The target was a DUF86 domain-containing protein from Thermogladius.

Target sequence: MSSLSLEDMLTSLKKLVDDFEEIIDFAKGIRYASDRKLIKGFIQRLSNALDKTSWLLEEYGKATTGDPLMLKYIQTYHAYLTMVTIPYLKDLLYEALFELEKKGFREECDDLRVLRDRISLFLKASVEV

Starting nanobody, numbered sequentially along the chain: QVQLVESGGGSVQAGGSLRLSCAASGNTSSIIAMGWFRQAPGKEREGVAALSTRSGGTYYADSVKGRFTVSLDNAKNTVYLQMNSLKPEDTALYYCAAGYLFVGGKAFNEEYFQYWGQGTQVTVSA

Co-folded model of the target and the binder:
Amino acid sequence: MSSLSLEDMLTSLKKLVDDFEEIIDFAKGIRYASDRKLIKGFIQRLSNALDKTSWLLEEYGKATTGDPLMLKYIQTYHAYLTMVTIPYLKDLLYEALFELEKKGFREECDDLRVLRDRISLFLKASVEV
Amino acid sequence: QVQLVESGGGSVQAGGSLRLSCAASGNTSSIIAMGWFRQAPGKEREGVAALSTRSGGTYYADSVKGRFTVSLDNAKNTVYLQMNSLKPEDTALYYCAAGYLFVGGKAFNEEYFQYWGQGTQVTVSA
């Protein structure tokens, strides 16, 4: 059992930002999808990325000592992820759900609503940490 | 969309042991936290033990540390609570709970648990 180094934490945060930016690109088109397989693929990728945010919540609050410049970068990437990137994705999901529900993708929309709920809870938890 | 079913409760003498089980079914892919809460008559529900389904990290209430062990069998989607050295004050209705987040230091915040079982009774006689 070991805590992550500040370098590992920063690397993980940068990767999470990259992962979510790719998901945002995917999400911009998902409301136009008519292929169920494409929608399910998006759901799987979003689910995997959200799993990594759980890891972040477990570890981020432990990063309280160390190089001040490193801590500042960690805080900056964390803020970008939680205040810009993921909130934007949440808005895109709202738009996608509105359109996909009209097309009758009920099961996929149920899954997306669970993922949107996970996002909302993550964002709330991130403010409290 | 997730159902939790507890089992393994019962009556036992002080000093005895019980093992509770909680089988999860449905769409469990988003479940990050699983845990056990308990409620004695006339008291507020309190956290007992929780774990992360991803990291395996565990968290225990001070009153049960060293006596209770929470564990997960991923193959069966089942979380367990091994309760040893039971005391009369452990008497309560024990609930399994599952949720979307596991937050270190706040593992027992009930708002992080979206799904709850119906509970299984544990009674410990003096």
């Amino acid at each position: 059992m070991s805590s992550l180094s500040l370098e590992d934490m920063l690397t993980s945060l940068k990767k999470l930002v990259d992962d979510f930016e790719e998901i945002i690109d995917f999400a911009k088109g998902i409301r136009y999808a008519s292929d169920r397989k494409l929608i399910k693929g998006f759901i799987q990728r979003l689910s995997n990325a959200l799993d990594k945010t759980s890891w972040l919540l477990e570890e981020y609050g432990k990063a309280t000592t160390g190089d001040p410049l490193m801590l500042k970068y960690i805080q900056t990437y964390h803020a970008y992820l939680t205040m810009v990137t993921i909130p934007y994705l949440k808005d895109l999901l709202y738009e996608a759900l509105f359109e996909l529900e009209k097309k009758g993708f009920r099961e996929e929309c149920d899954d997306l609503r669970v993922l949107r709920d996970r996002i909302s809870l993550f964002l709330k938890a991130s403010v409290e940490v | 969309q997730v159902q939790l079913v507890e089992s393994g409760g019962g009556s036992v003498q002080a000093g005895g042991s019980l093992r509770l089980s909680c089988a999860a079914s449905g769409n469990t892919s988003s479940i990050i936290a699983m845990g056990w809460f308990r409620q004695a008559p006339g008291k507020e529900r309190e956290g007992v033990a929780a774990l992360s389904t991803r990291s395996g990290g565990t968290y225990y209430a001070d009153s049960v540390k060293g006596r209770f062990t929470v564990s997960l069998d991923n193959a069966k989607n089942t979380v367990y609570l091994q309760m040893n050295s039971l005391k009369p004050e452990d008497t309560a209705l024990y609930y399994c709970a599952a949720g979307y987040l596991f937050v270190g230091g706040k593992a027992f915040n009930e708002e992080y648990f979206q799904y709850w079982g119906q509970g299984t009774q544990v009674t410990v006689s003096a």

All structures and binding effects here were computed, and none was checked by experiment.

## Variant 1

Ser30Gly, Gly104Pro and Glu111Asp came together. Ser30 in CDR1 had hydrogen-bonded to target Arg118, while in CDR3 Gly104 grazed target Leu57 and Glu58, and Glu111 formed a salt bridge with target Lys124. The modelled interaction became much weaker, with no reliable pose. Losing the serine hydroxyl may have contributed.

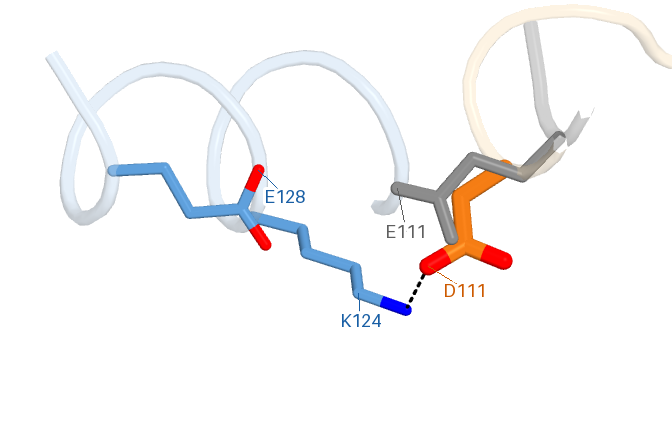
Glu111Asp near target Lys124 and Glu128, with the old side chain gray, the new one orange and target residues blue. The close-ups each come from a single predicted structure, whose polar contacts are dashed; the description keeps to bonds found in a majority of the models.

## Variant 2

Glu111Asp shortened the partner of target Lys124, and Tyr112Trp replaced a ring that lay against target Ala125 and hydrogen-bonded to Glu128. Predicted binding was far weaker than at the start. No dependable pose emerged, perhaps because tryptophan could not reproduce the tyrosine's hydrogen bond.

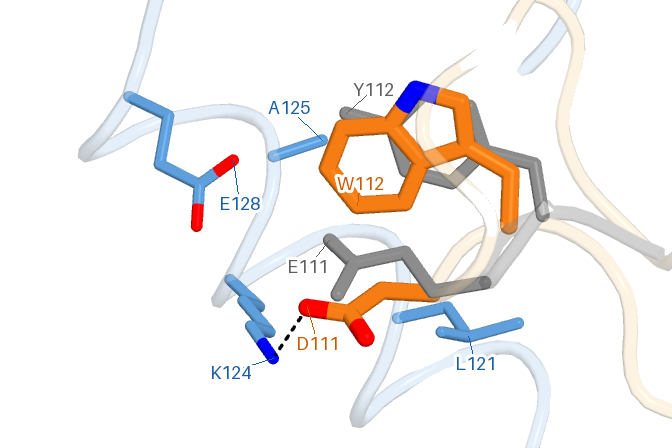
Tyr112Trp and Glu111Asp beside target Leu121, Lys124, Ala125 and Glu128.

## Variant 3

Tyr100Asn removed a CDR3 ring resting on target Val114, Arg118 and Leu121, while Gly104Lys added a long, charged side chain near target Leu57 and Glu58. The modelled interaction weakened sharply. The binder's placement was uncertain, and either lost packing or crowding could have been responsible.

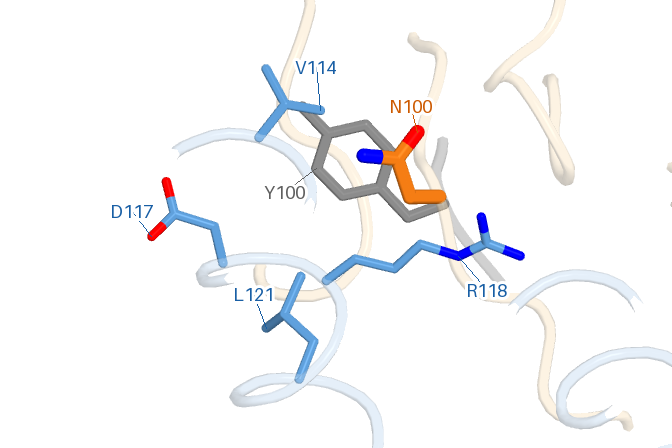
Tyr100Asn with target Val114, Asp117, Arg118 and Leu121.

## Variant 4

Ile32Tyr, Leu101Ile and Glu111Asp were combined. On the target, Ser54 had touched binder Ile32; Leu57, Leu121 and Phe122 had held binder Leu101; and Lys124 had paired with binder Glu111. Predicted strength was essentially unchanged, so the start remained the running best.

Tyr32 reached target Trp55 and hydrogen-bonded to Glu58, Ile101 added target Ala125, and Asp111 kept the salt bridge. However, binder Arg54 lost its bridge to target Asp51, so gains and losses may have cancelled.

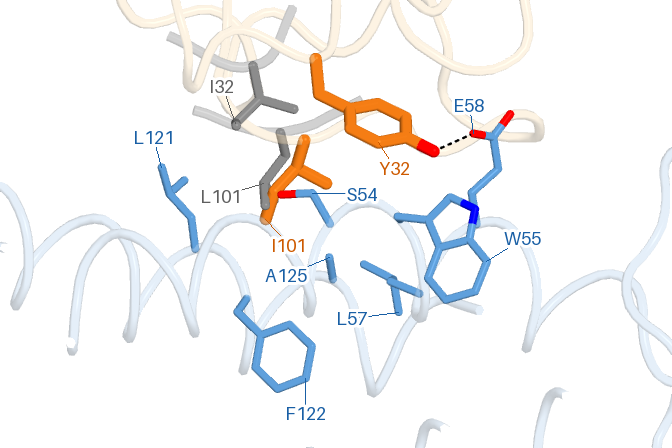
Leu101Ile and Ile32Tyr among target Ser54, Trp55, Leu57, Glu58 and Leu121.

## Variant 5

Arg54Lys in CDR2 and Glu111Trp altered the salt-bridge partners of target Asp51 and Lys124, and Tyr112Leu removed the hydroxyl bonded to target Glu128. The result was a much weaker modelled interaction without a trustworthy pose. Putting hydrophobic groups opposite charged residues was a plausible cause.

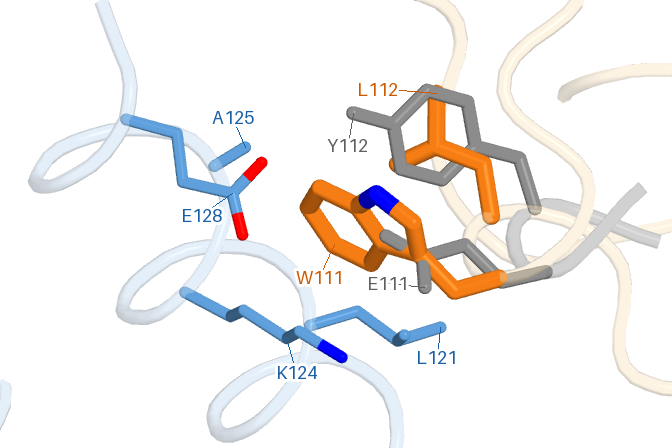
Glu111Trp and Tyr112Leu facing target Leu121, Lys124, Ala125 and Glu128.

## Variant 6

Ile32Tyr enlarged the residue on target Ser54, and Gly104Pro replaced the glycine that skimmed target Leu57 and Glu58. The modelled interaction grew much stronger, making this the running best.

Tyr32 lay against target Asp51 and Ser54, and Pro104 against target Leu57 and Glu58. Binder Arg54 switched its salt bridge from target Asp51 to Glu58, and binder Ser30 gained a hydrogen bond to that aspartate. Proline may have stiffened CDR3 while adding packing, although both edits had appeared in other combinations without a net gain.

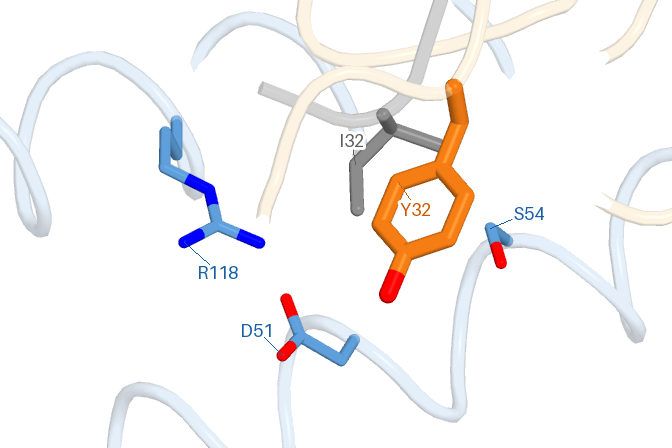
Ile32Tyr beside target Asp51, Ser54 and Arg118.

## Variant 7

Tyr32Leu and Pro104Ala changed the two new residues, which had covered target Asp51, Ser54, Leu57 and Glu58. Predicted binding fell far below the running best. No pose could be trusted, but the loss suggested that one or both rings mattered.

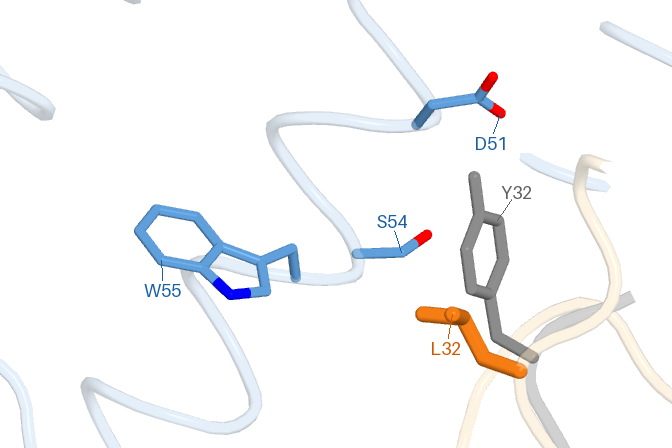
Tyr32Leu with target Asp51, Ser54 and Trp55.

## Variant 8

Tyr100Trp enlarged the residue against target Val114 and Arg118, and Val103Tyr the one against target Ala125. Together they greatly weakened the modelled interaction and left the binding geometry unresolved. CDR3 may have lacked room for the extra bulk.

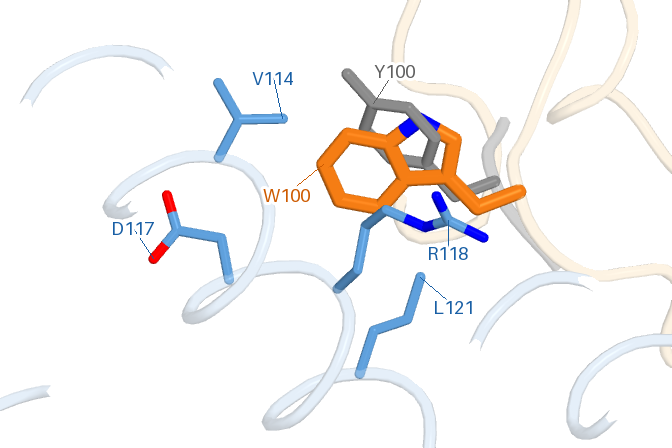
Tyr100Trp near target Val114, Asp117, Arg118 and Leu121.

## Variant 9

Ser30Asp replaced the hydroxyl linking target Asp51 and Arg118. Tyr112Met replaced the ring that spanned target Leu121, Lys124 and Ala125 and bonded to Glu128. The modelled interaction was far weaker, with no convincing pose. Aspartate could have been repelled by target Asp51, and methionine lacked the tyrosine's hydrogen-bond donor.

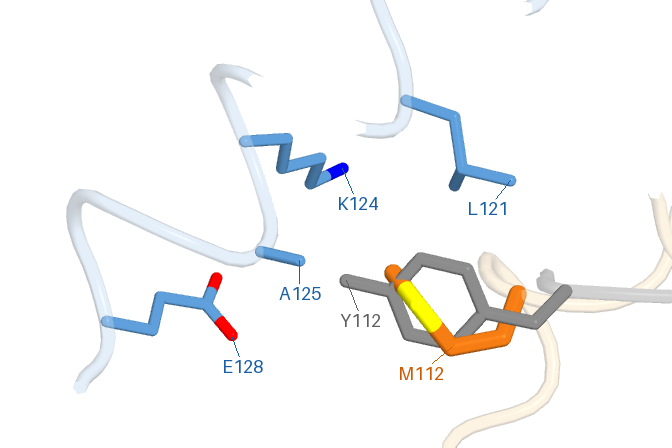
Tyr112Met alongside target Leu121, Lys124, Ala125 and Glu128.

## Variant 10

Ser30Ala removed the hydroxyl bonded to target Asp51 and Arg118. Ser52Tyr and Phe102Ser changed two partners of target Glu58, the first hydrogen-bonded and the second packed against it. Predicted binding weakened greatly.

Ala30 and Tyr52 only brushed the former partners, and binder Arg54 lost salt bridges to target Glu58 and Glu59. Ser102 made hydrogen bonds to target Ser54 and Glu58, apparently too little compensation.

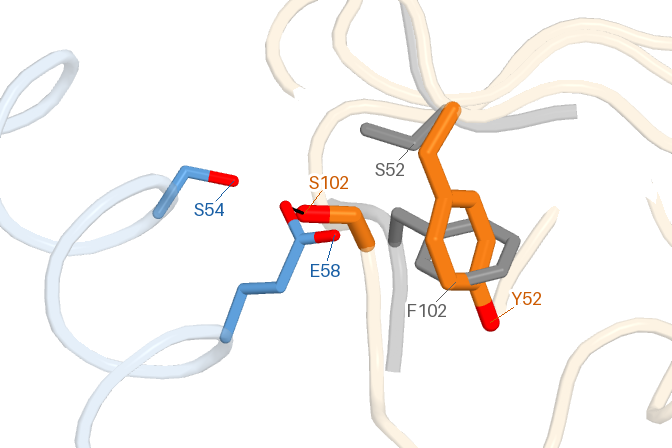
Phe102Ser and Ser52Tyr around target Ser54 and Glu58.

## Variant 11

Gly57Ser changed a CDR2 residue with no persistent target contact. Glu111Asp shortened the acid that paired with target Lys124 but lay close to the like-charged Glu128. The modelled interaction strengthened, and both edits entered the running best.

Binder Asp111 kept the bridge without that close approach, while Ser57 still lacked a steady contact. Reduced repulsion may have helped, though earlier variants containing Glu111Asp had not improved, and the serine could have contributed.

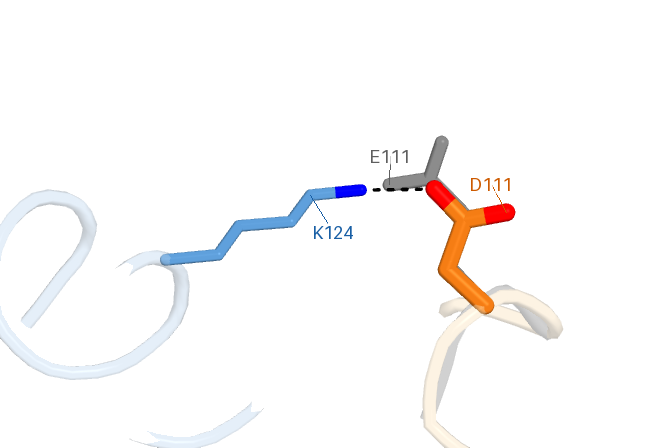
Glu111Asp opposite target Lys124.

## Variant 12

Leu101Ile, Asn109Arg and Phe113Tyr all fell in CDR3. Leu101 had sat on target Leu57, Leu121 and Phe122, Asn109 had scarcely reached target Glu128, and Phe113 had no lasting target contact. A stronger modelled interaction made this the running best.

Arg109 formed a salt bridge with target Glu128, a plausible gain despite nearby Lys124. Ile101 retained both target leucines, and Tyr113 made no regular contact. Binder Tyr32 gained target Trp55 and a hydrogen bond to Glu58, while binder Arg54 lost its salt bridges.

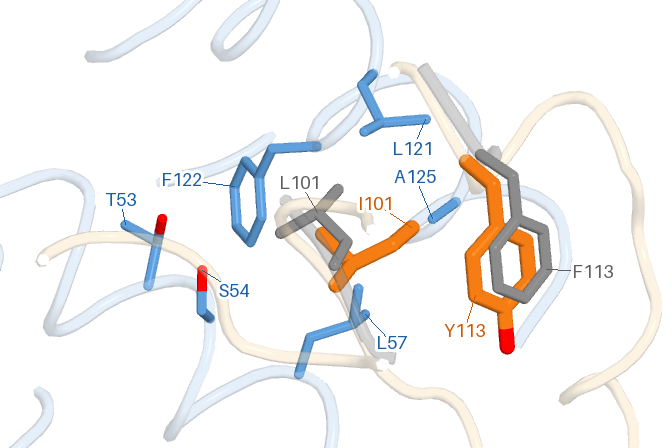
Leu101Ile and Phe113Tyr with target Ser54, Leu57, Leu121 and Phe122.

## Variant 13

Pro104Val replaced the ring on target Glu58, and Tyr112Leu the residue that touched target Leu121 and Ala125 and bonded to Glu128. The modelled interaction lost much of its strength.

Val104 contacted target Gly61 and Lys62 instead, Leu112 kept the packing without the hydrogen bond, and binder Tyr32 lost target Trp55 and Glu58. A shifted loop and the missing hydroxyl could each have mattered.

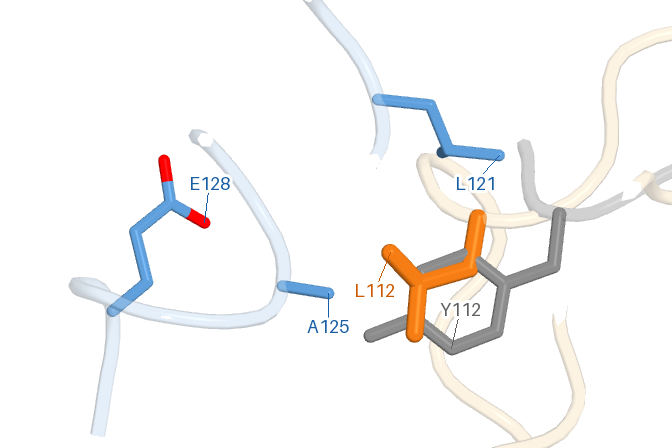
Tyr112Leu next to target Leu121, Ala125 and Glu128.

## Variant 14

Ser30Arg lengthened the residue bonded to target Asp51 and Arg118, and Val103Thr made the contact with target Leu57 more polar. Predicted binding came out much weaker.

Arg30 formed a salt bridge with target Asp51 but approached the positive Arg118, while Thr103 stayed on target Leu57. Repulsion, or the cost of burying a hydroxyl, probably outweighed the new bridge.

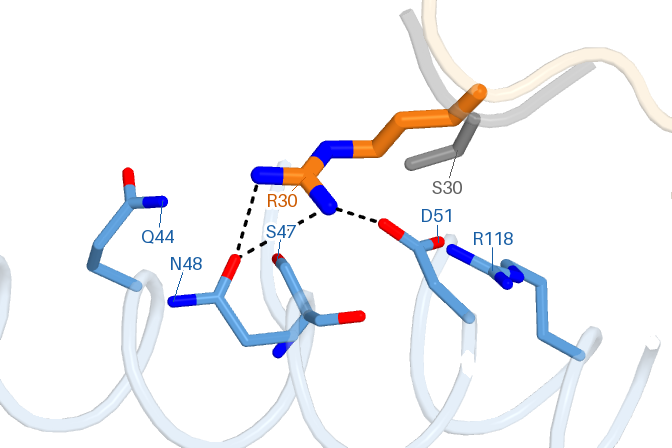
Ser30Arg among target Ser47, Asn48, Asp51 and Arg118.

## Variant 15

Ser55Val removed a CDR2 hydroxyl bonded to target Glu58, and Ile101Thr introduced one where isoleucine had met target Leu57 and Leu121. The modelled interaction weakened steeply, leaving no credible pose. Each edit seemed mismatched to the polarity of its surroundings.

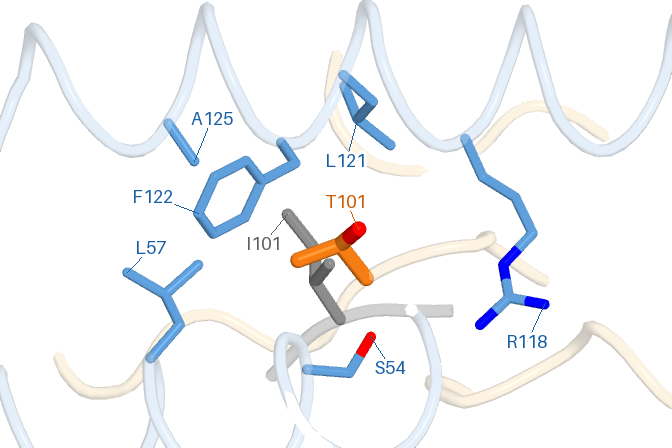
Ile101Thr near target Leu57, Leu121 and Phe122.

## Variant 16

Ile101Leu restored the original residue against target Leu57 and Leu121, and Tyr115Phe altered a side chain just grazing target Val114. Predicted binding was far weaker, and the running best stood.

Leu101 touched target Ser54, Leu121 and Phe122 but lost Leu57, and Phe115 had no stable contact. Binder Tyr32 again lost target Trp55 and Glu58. Isoleucine's shape may have helped position that tyrosine, consistent with variants 4 and 12, although it was never tested alone.

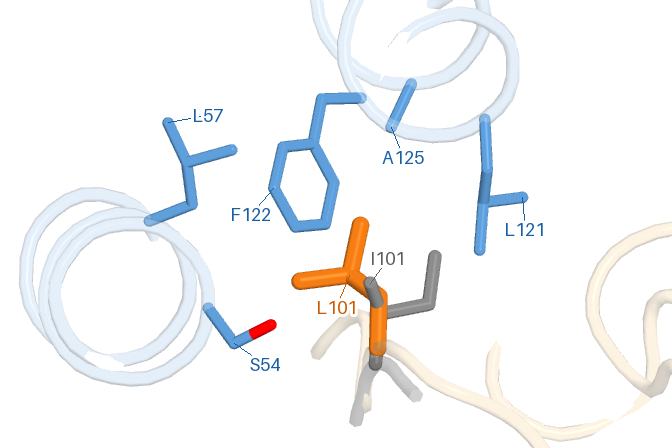
Ile101Leu amid target Ser54, Leu57, Leu121, Phe122 and Ala125.

## The final design and the target's preferences

Variant 12 was the overall best, with a much stronger modelled interaction than the start. It carried Ile32Tyr, Gly57Ser, Leu101Ile, Gly104Pro, Asn109Arg, Glu111Asp and Phe113Tyr.

Final sequence: QVQLVESGGGSVQAGGSLRLSCAASGNTSSIYAMGWFRQAPGKEREGVAALSTRSGSTYYADSVKGRFTVSLDNAKNTVYLQMNSLKPEDTALYYCAAGYIFVPGKAFREDYYQYWGQGTQVTVSA

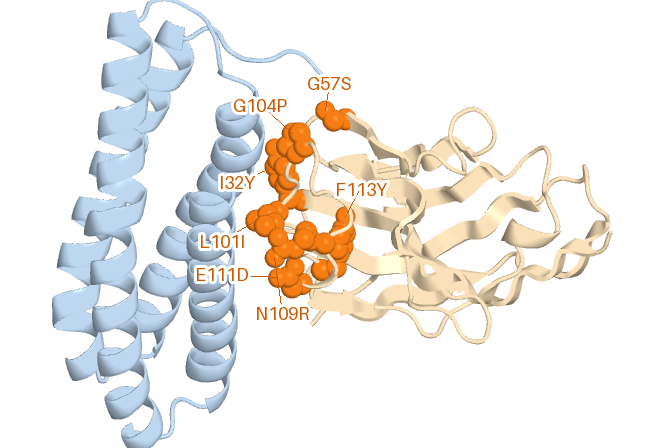
The final complex, with the target pale blue, the binder pale orange and side chains differing from the start as orange spheres.

The predictions favored surrounding target Glu58 with hydroxyls, supplied in the final model by binder Tyr32, Ser52, Ser55 and Ser57, with Phe102 and Pro104 packed alongside. They favored compact hydrophobic residues, binder Ile101 and Val103, over the patch formed by target Leu57 and Leu121. Target Arg118 suited binder Tyr100 and the small, neutral Ser30, which also bonded to target Asp51. Target Lys124 and Glu128 suited complementary charges from binder Asp111 and Arg109, together with the hydroxyl of Tyr112.

Because edits always came in groups, the warnings for single positions remained inferences. Every variant replacing binder Ser30, Tyr100 or Tyr112 was predicted to bind much more weakly. The predictions also favored avoiding extra bulk at binder positions 52 and 103, and keeping polar side chains off the target's leucine patch.